Tuning a nanobody against a bacterial carrier domain

The target was a carrier domain-containing protein from Gammaproteobacteria, possibly a single domain of a longer chain. Its binding site was mostly helical, with some loop residues, and mixed phenylalanines with acidic and other polar side chains.

Target sequence: MERRRQIKQFVLQNFLFSDKEDAIDDHDSLIRGGIVDSTGIHELILFLEQNYQISVTPEEMTPATFDSIHSVDAFVTRKLLA

Starting nanobody: QVKLEESGGGLVQAGRSLRLSCAASEHTDNITRMGWFRQAPGKERESVAVINLPSGSTSYADSVKGRFTISRDNAKKTLYLQMNSLKPEDTAVYYCAAKTSDIHGPPSWGQGTQVTVSS

Predicted complex (target, then binder):
């Protein structure tokens, strides 16, 4: 829950220029909505690697993994439990 | 540290058009996103349009789709908002914003330009 909020704040501030939590739903598509492009995905990955001290492999860099705040949080959870 | 300066606002009759400009200077090489935002009296600031750079992909608020177009002249480092078919509900202070590749840095904001649409 704290991690999902941190991820959401990063997305809000960096891609939506917002501090309002209801500006995006955790299940909203980031890619189909035009909020995040390939450069944005790499920025998001860098944030996750630095903030949670995980390593994202090229095989893990799939659009589906990073297409929503919910799926990003789920991915980080899996990396931290492994 | 990106400096942003909006221009092109003013008073305009409903149904007419305006084009806003936002000149970016200083540290512009690292800009990865720019956008237009607006704040009407008594309301919270809302997103109008965002453009991702370098891809050029765009997103728009539902209230402006089909009427407003965001674009950027990369050579001049200038962001534009073409506003067609203006409505009184579009009356607001319009702000330009930019985010750089520094993932820890906050967005830079301009000081705003007033757009007033009379019926």
């Amino acid at each position: 829950m704290e991690r999902r909020r941190q991820i959401k704040q990063f997305v809000l501030q960096n891609f939506l220029f917002s501090d309002k939590e209801d500006a995006i739903d955790d299940h909203d598509s980031l890619i189909r909505g035009g909020i995040v492009d390939s450069t944005g995905i790499h920025e998001l990955i860098l944030f996750l690697e630095q903030n949670y001290q995980i390593s994202v492999t090229p095989e893990e860099m799939t659009p589906a993994t990073f297409d929503s705040i919910h799926s990003v949080d789920a991915f980080v959870t899996r990396k931290l439990l492994a | 540290q990106v400096k942003l300066e909006e221009s092109g606002g003013g008073l305009v009759q409903a149904g007419r058009s305006l084009r806003l400009s936002c000149a970016a200077s200083e540290h512009t090489d690292n800009i990865t996103r720019m956008g237009w935002f607006r704040q009407a009296p008594g309301k919270e600031r809302e997103s109008v349009a965002v453009i991702n750079l370098p891809s050029g992909s765009t997103s728009y608020a539902d209230s402006v789709k089909g009427r407003f177009t965001i674009s950027r002249d990369n050579a001049k480092k200038t962001l534009y908002l073409q506003m067609n078919s203006l409505k009184p509900e579009d009356t607001a202070v319009y702000y330009c914003a930019a985010k750089t590749s520094d993932i820890h840095g906050p967005p830079s904001w301009g000081q705003g330009t007033q757009v007033t649409v009379s019926s």

Residues are numbered sequentially along each chain, not by an antibody scheme. At the start, the nanobody surrounded target F17 with framework residues F37 and W109 and with R33, V50, A97, K99 and P107 from its three binding loops, the CDRs. CDR1 also met target E43, CDR2 lay beside target G34 and D37, and CDR3 reached a hydrophobic patch on the helices.

A script chose the mutations, and each candidate was built from and compared with the best design so far, the incumbent. Computation alone, with no measurement, supplied the structures and decided whether binding rose, fell or held steady.

Candidate 1 combined R33S in CDR1 with S55G in CDR2, and the predicted effect was strongly negative. R33 had formed a salt bridge with target E43, hydrogen-bonded to the backbone of target N14 and rested against target F15 and F17. S55 had hydrogen-bonded to target D37. The variant could not be placed reliably. Both replacements removed interacting groups, a plausible cause, though their shares could not be separated.

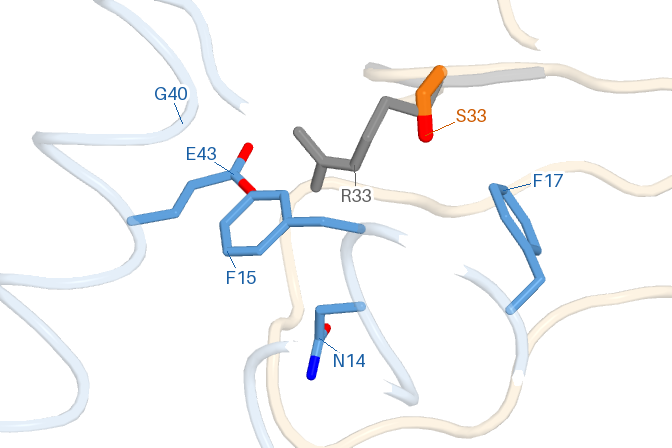
R33S laid onto the earlier design's pose near target N14, F15, F17 and E43, with the old side chain gray, the new one orange and target residues blue. In every panel, a dashed line is a polar contact in that particular model; the discussion ignores those that don't recur across predictions.

Candidate 2, S59N in CDR2, was expected to help. Serine had only grazed target G33 and G34, whereas asparagine hydrogen-bonded to the backbone of G34. Glycine leaves its backbone accessible, and the longer amide side chain probably had the reach to use it. This became the incumbent.

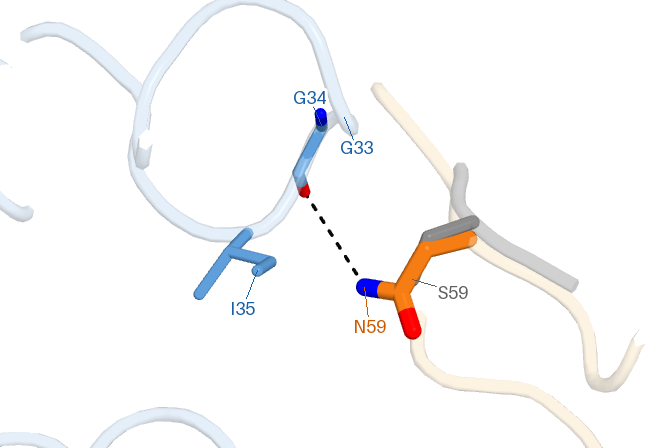
S59N beside target G33, G34 and I35.

Candidate 3 carried N52T in CDR2 and was expected to be a much weaker binder. Threonine stayed against target D37 but lacked asparagine's hydrogen bond to the target's G34 backbone. Elsewhere, binder T32 lost its hydrogen bond to target E43, and binder V50 and S55 lost their packing against target F17 and D37, respectively. The shorter, branched side chain may have shifted how this design sat.

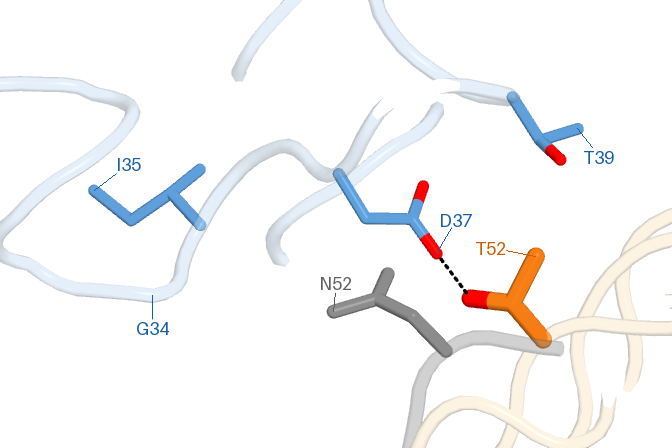
N52T with target G34, I35, D37 and T39.

Candidate 4 paired T32V in CDR1 with H104Y in CDR3, and the predicted effect was positive. Valine, lacking a hydroxyl, gave up threonine's hydrogen bond to target E43 and most of its contact there. Tyrosine hydrogen-bonded to target Q50, as histidine had. These contacts did not explain the gain, and neither mutation could be credited alone. Both joined S59N in the incumbent.

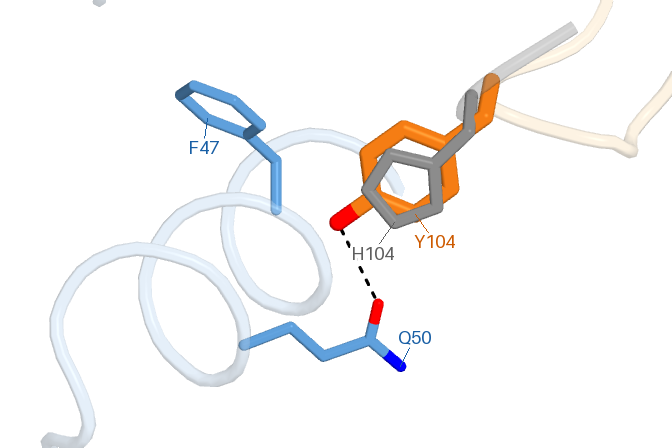
H104Y near target F47 and Q50.

In candidate 5, P106K in CDR3 left predicted binding essentially unchanged. Neither proline nor lysine kept up any contact with the target, which probably explained why so different a side chain was tolerated. Binder P54 settled against target T39 without evident benefit, and the incumbent stayed.

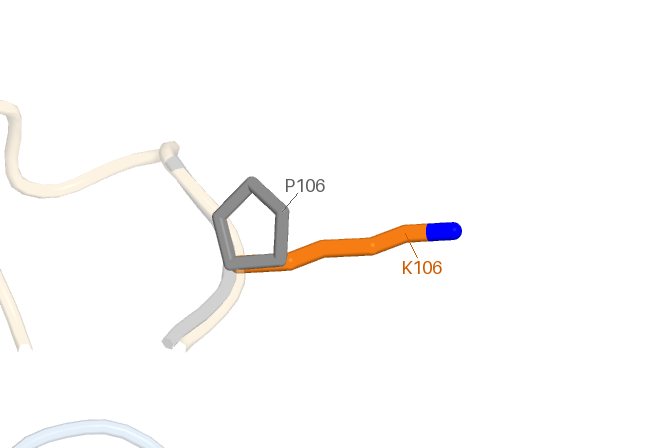
P106K, with no target residue close enough to be drawn.

Candidate 6 made two CDR2 mutations, S57D and N59S, which together were expected to hurt. Returning to serine at 59 gave up the hydrogen bond to the target's G34 backbone, undoing the earlier gain. At 57, a serine that had skimmed target G34 and D37 became a negative charge close to the negative D37. Repulsion may have added to the cost.

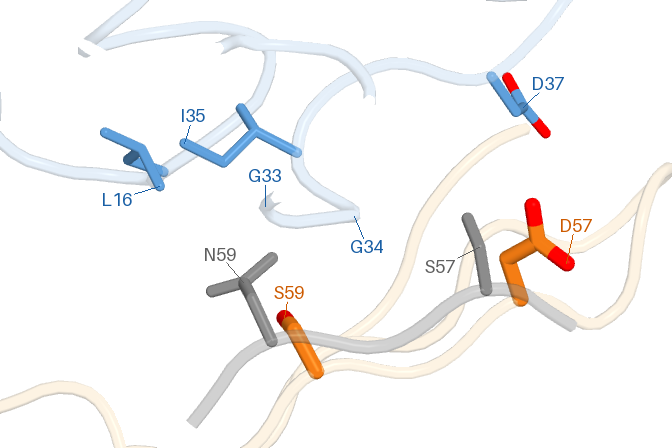
S57D and N59S near target G33, G34, I35 and D37.

For candidate 7, with P54V in CDR2 and A98L in CDR3, the predicted effect was sharply negative. Valine leaned on target T39, which proline had only brushed, while position 98 remained at the margin of target F17. Meanwhile, binder N52 lost its hydrogen bond to target G34, and binder S55 and I103 lost packing against target D37 and E43, respectively. Removing a rigid proline or adding bulk at 98 could have disturbed the loops.

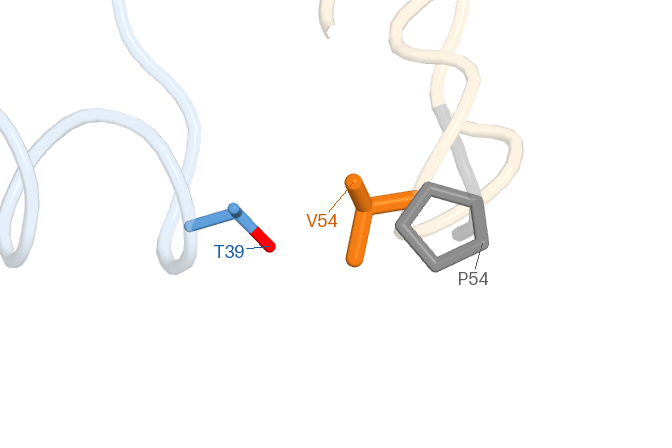
P54V beside target T39, with the old binder laid onto the new pose.

Candidate 8, K99L in CDR3, was expected to hurt badly. Lysine had hydrogen-bonded to target N14 while lying against both N14 and F17. No trustworthy pose emerged for the variant. Leucine offers hydrocarbon but no side-chain hydrogen bond donor, suggesting that this position needed lysine's reach and charged tip as well as its greasy stem.

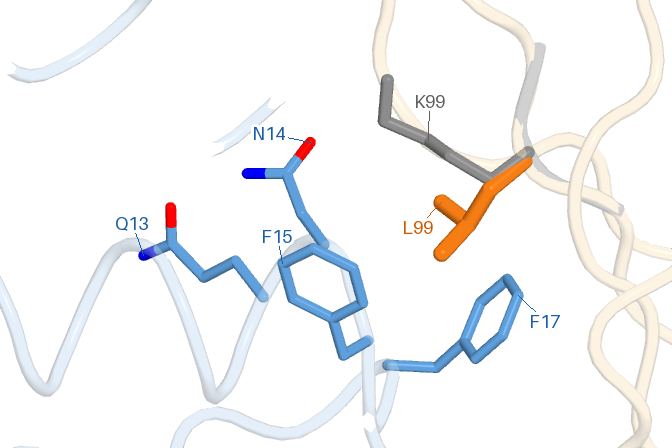
K99L laid onto the earlier design's pose, with target Q13, N14, F15 and F17.

Candidate 9 brought together S57G in CDR2 and A97D in CDR3 and was expected to be a far weaker binder. S57 had made only glancing contact with target G34 and D37, but A97 had formed part of the pocket around target F17. The new complex was too uncertain to read. Burying a charge beside a phenyl ring seemed the likelier problem, although glycine could also have loosened CDR2.

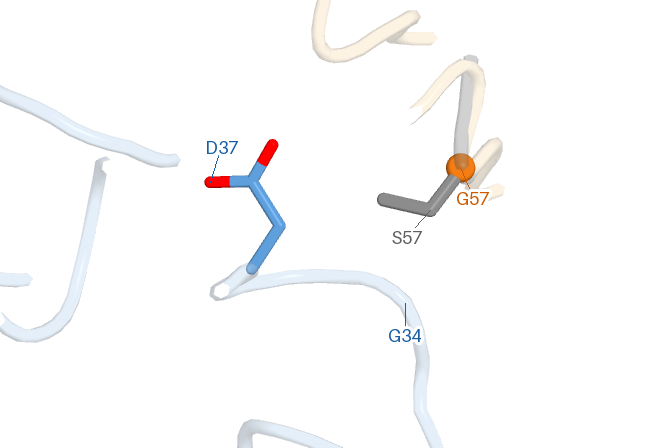
S57G laid onto the earlier design's pose, near target G34 and D37.

Candidate 10 introduced S55T in CDR2, with a neutral predicted effect. Threonine retained a hydroxyl, and it hydrogen-bonded to and packed against target D37 just as serine had. Binder S57 gained a hydrogen bond to the same aspartate and binder P54 met target T39, but binder N52 lost its bond to target G34. The changes may have offset one another, and the mutation was not kept.

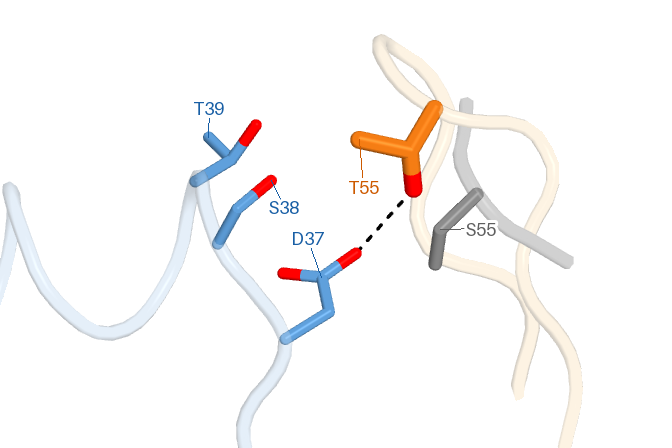
S55T with target D37, S38 and T39.

S57Y and T58A, both in CDR2, made up candidate 11, which was expected to bind about as well as the incumbent. Tyrosine lay against target G34 and D37, where serine had hardly reached, and position 58 stayed on the fringe of target G33 and G34. Covering more of this polar loop brought no net benefit in this pairing, so neither mutation was carried forward.

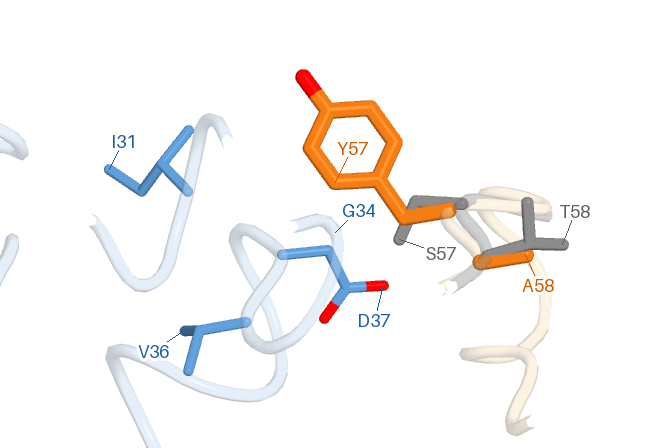
S57Y and T58A near target I31, G34, V36 and D37.

Candidate 12 combined V32I in CDR1 with L53T in CDR2, and the predicted effect was negative. Isoleucine pressed more closely on target E43 than valine had, while threonine lost leucine's faint contact with target D37. Extra hydrocarbon is a poor partner for a carboxylate, and L53 may have supported its own loop, so either mutation could have been responsible.

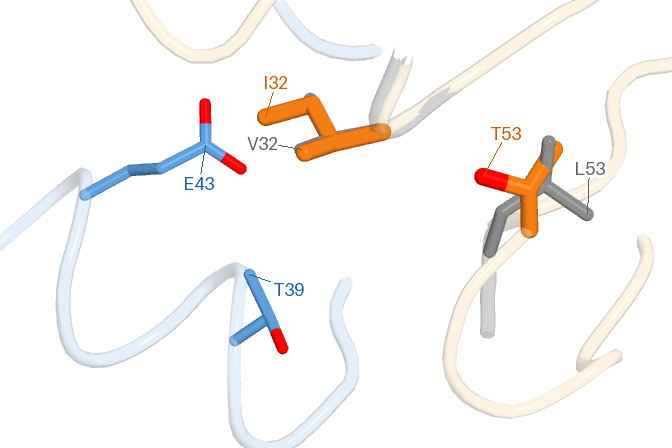
V32I and L53T with target T39 and E43.

Candidate 13, T58K in CDR2, was expected neither to help nor to hurt. Lysine, like threonine, only skirted target G33 and G34. Together with the earlier alanine, this suggested that the side chain at 58 mattered little to the interface. The incumbent was retained.

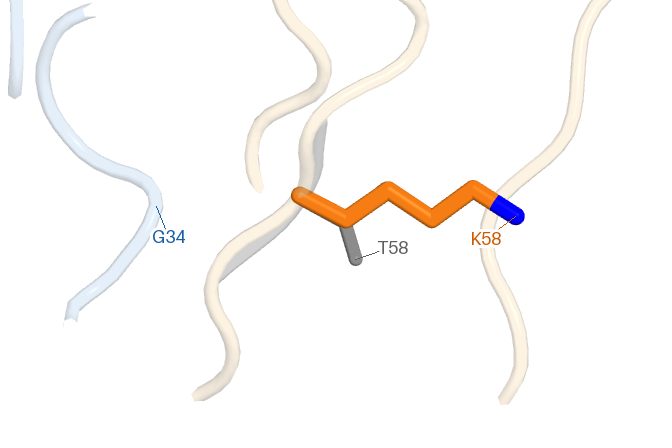
T58K beside target G34.

With K99R and I103V in CDR3, candidate 14 was expected to be a weaker binder. Arginine preserved lysine's hydrogen bond to target N14 and its packing against N14 and F17. Isoleucine had spanned target F10, E43, L46 and F47, but valine, one carbon smaller, reached only F10 and E43. Poorer filling of this largely hydrophobic patch was the visible explanation, though a cost from arginine could not be excluded.

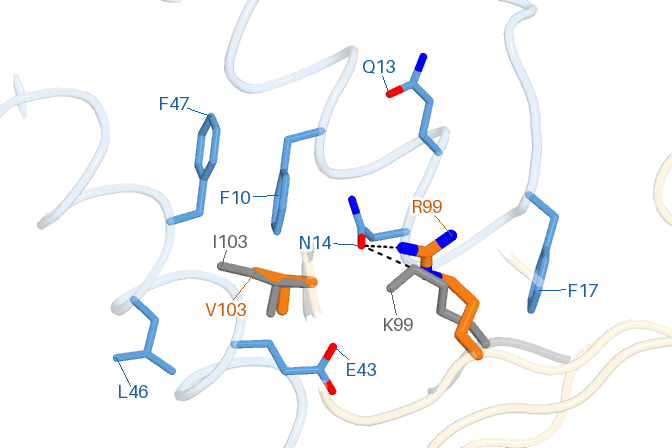
K99R and I103V among target F10, N14, F17, E43, L46 and F47.

Candidate 15 paired S55D in CDR2 with I103V in CDR3, a combination expected to hurt greatly. Valine again fell short of target L46 and F47. Aspartate at 55 still touched target D37, but replaced serine's hydrogen bond with a meeting of like charges. That repulsion plausibly explained the steeper fall than in the previous candidate. New packing between binder P54 and target T39 did not make up for it.

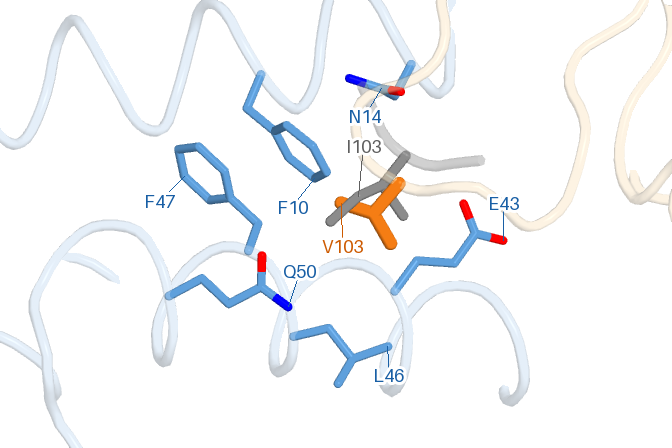
I103V with target F10, E43, L46 and F47.

The predicted effect of candidate 16, R33T in CDR1, was heavily negative. Arginine had linked target E43, the N14 backbone and the rings of F15 and F17, and with threonine the binder had no dependable placement. Threonine is uncharged and probably much too short to bridge those groups. Here the loss could be assigned to position 33 alone.

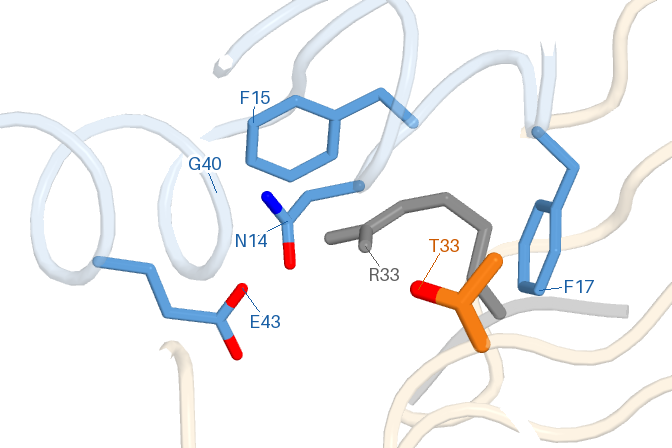
R33T laid onto the earlier design's pose, near target N14, F15, F17 and E43.

Candidate 17 carried L53V in CDR2 and Y104L in CDR3 and was expected to bind much more weakly. Valine lost the light touch that L53 had on target D37. Leucine at 104 could not reproduce tyrosine's hydrogen bond to target Q50 and scarcely reached that residue. Both histidine and tyrosine had offered a polar ring there, whose loss may have mattered, but the change at 53 could also have contributed.

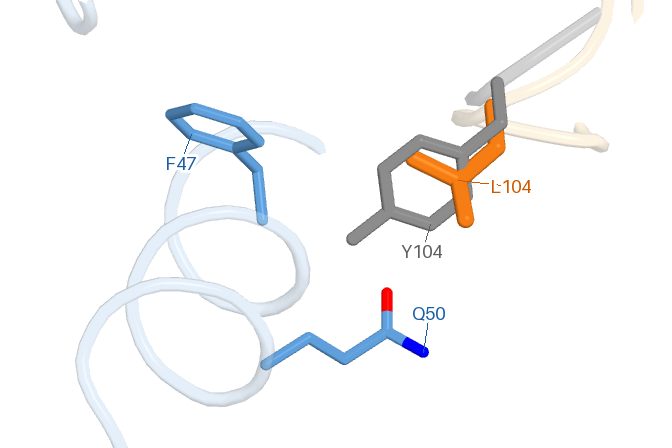
Y104L near target F47 and Q50.

Candidate 18, R33N in CDR1, was expected to be a far weaker binder. Its position on the target could not be settled. Asparagine can donate hydrogen bonds, but it has neither the charge that paired with target E43 nor the length that lay along target F15 and F17. As with serine and threonine, polarity alone appeared insufficient.

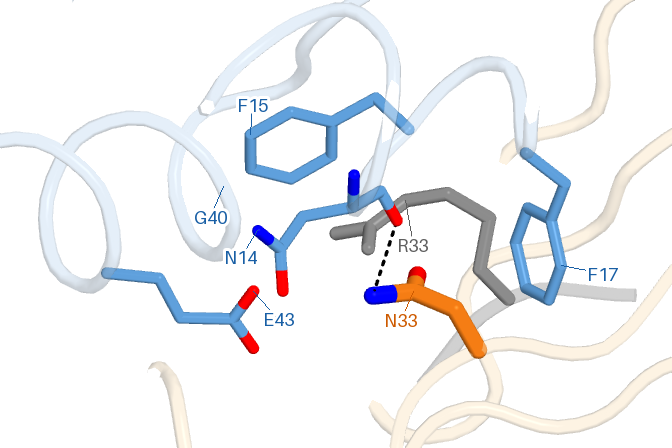
R33N laid onto the earlier design's pose, with target N14, F15, F17 and E43.

Candidate 19 combined N52T in CDR2 with I103L in CDR3 and was expected to be a stronger binder. Leucine kept isoleucine's contacts with target F10, E43, L46 and F47, and its backbone gained a hydrogen bond to target N14. Threonine gave up asparagine's bonds to the backbone of target G34 and I35, but stayed against target D37 and also reached T39.

The rest of CDR2 adjusted. Binder S57 now touched and hydrogen-bonded to target D37, and binder P54 met target T39. Binder N59 lost its hydrogen bond to target G34, and binder V50 and S55 lost packing against target F17 and D37, respectively. Since N52T alone had been strongly unfavorable in an earlier design, leucine may have compensated for it, or the intervening mutations may have changed what position 52 tolerated. I103L was never tried alone. Both mutations entered the incumbent.

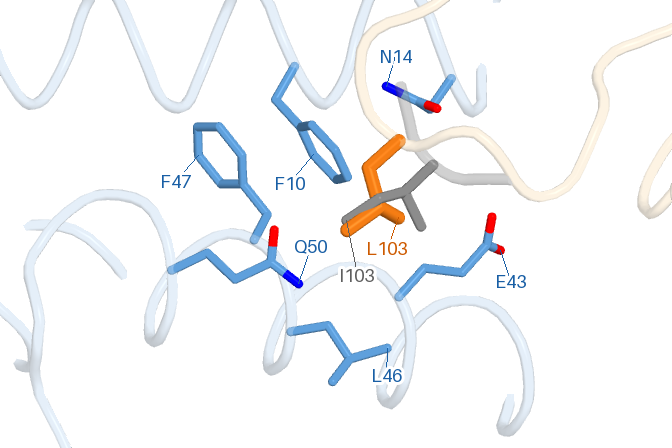
I103L among target F10, N14, E43, L46 and F47.

That candidate was the best design overall. It carried T32V, N52T, S59N, I103L and H104Y, and was expected to be a much stronger binder than the starting nanobody.

Final nanobody: QVKLEESGGGLVQAGRSLRLSCAASEHTDNIVRMGWFRQAPGKERESVAVITLPSGSTNYADSVKGRFTISRDNAKKTLYLQMNSLKPEDTAVYYCAAKTSDLYGPPSWGQGTQVTVSS

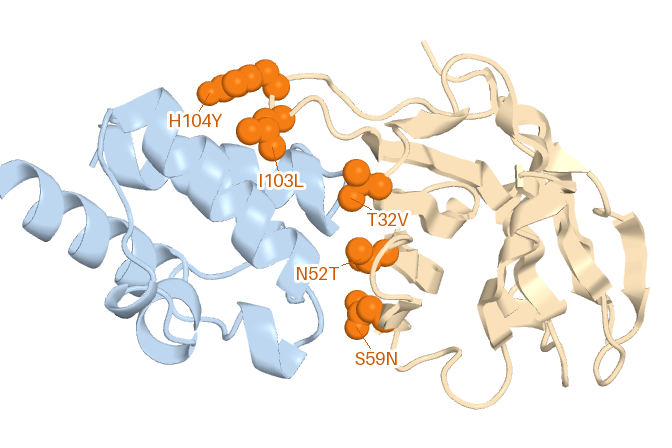
The whole final complex, with the target pale blue, the binder pale orange and the side chains that differ from the start as orange spheres.

For this target, the predictions favored a binder that enclosed target F17 and held its polar neighbors with long, positive side chains. Binder R33, reaching target E43 and the N14 backbone, accepted none of the replacements tried. Binder position 99 was best served by lysine, bonded to target N14. Binder F37, A97, P107 and W109 completed a nonpolar pocket for the ring, while framework E44, never mutated, paired with target K20.

At the target's F10, L46 and F47 patch, the predictions favored leucine or isoleucine at binder position 103, with a polar aromatic next door. In the final model, binder Y104 lay against target F47 and hydrogen-bonded to target N51 in place of Q50, while its backbone and that of binder G105 bonded to target Q13. In CDR2, small hydroxyl side chains at 55 and 57 suited target D37, asparagine at 59 suited target G34, and the preference at 52 depended on context. Binder positions 58 and 106 tolerated the changes tried.

The features to avoid, several seen only in paired mutations, were short side chains at binder position 33, leucine at 99 or 104, valine at 103, and negative charge beside target D37 or inside the pocket for target F17.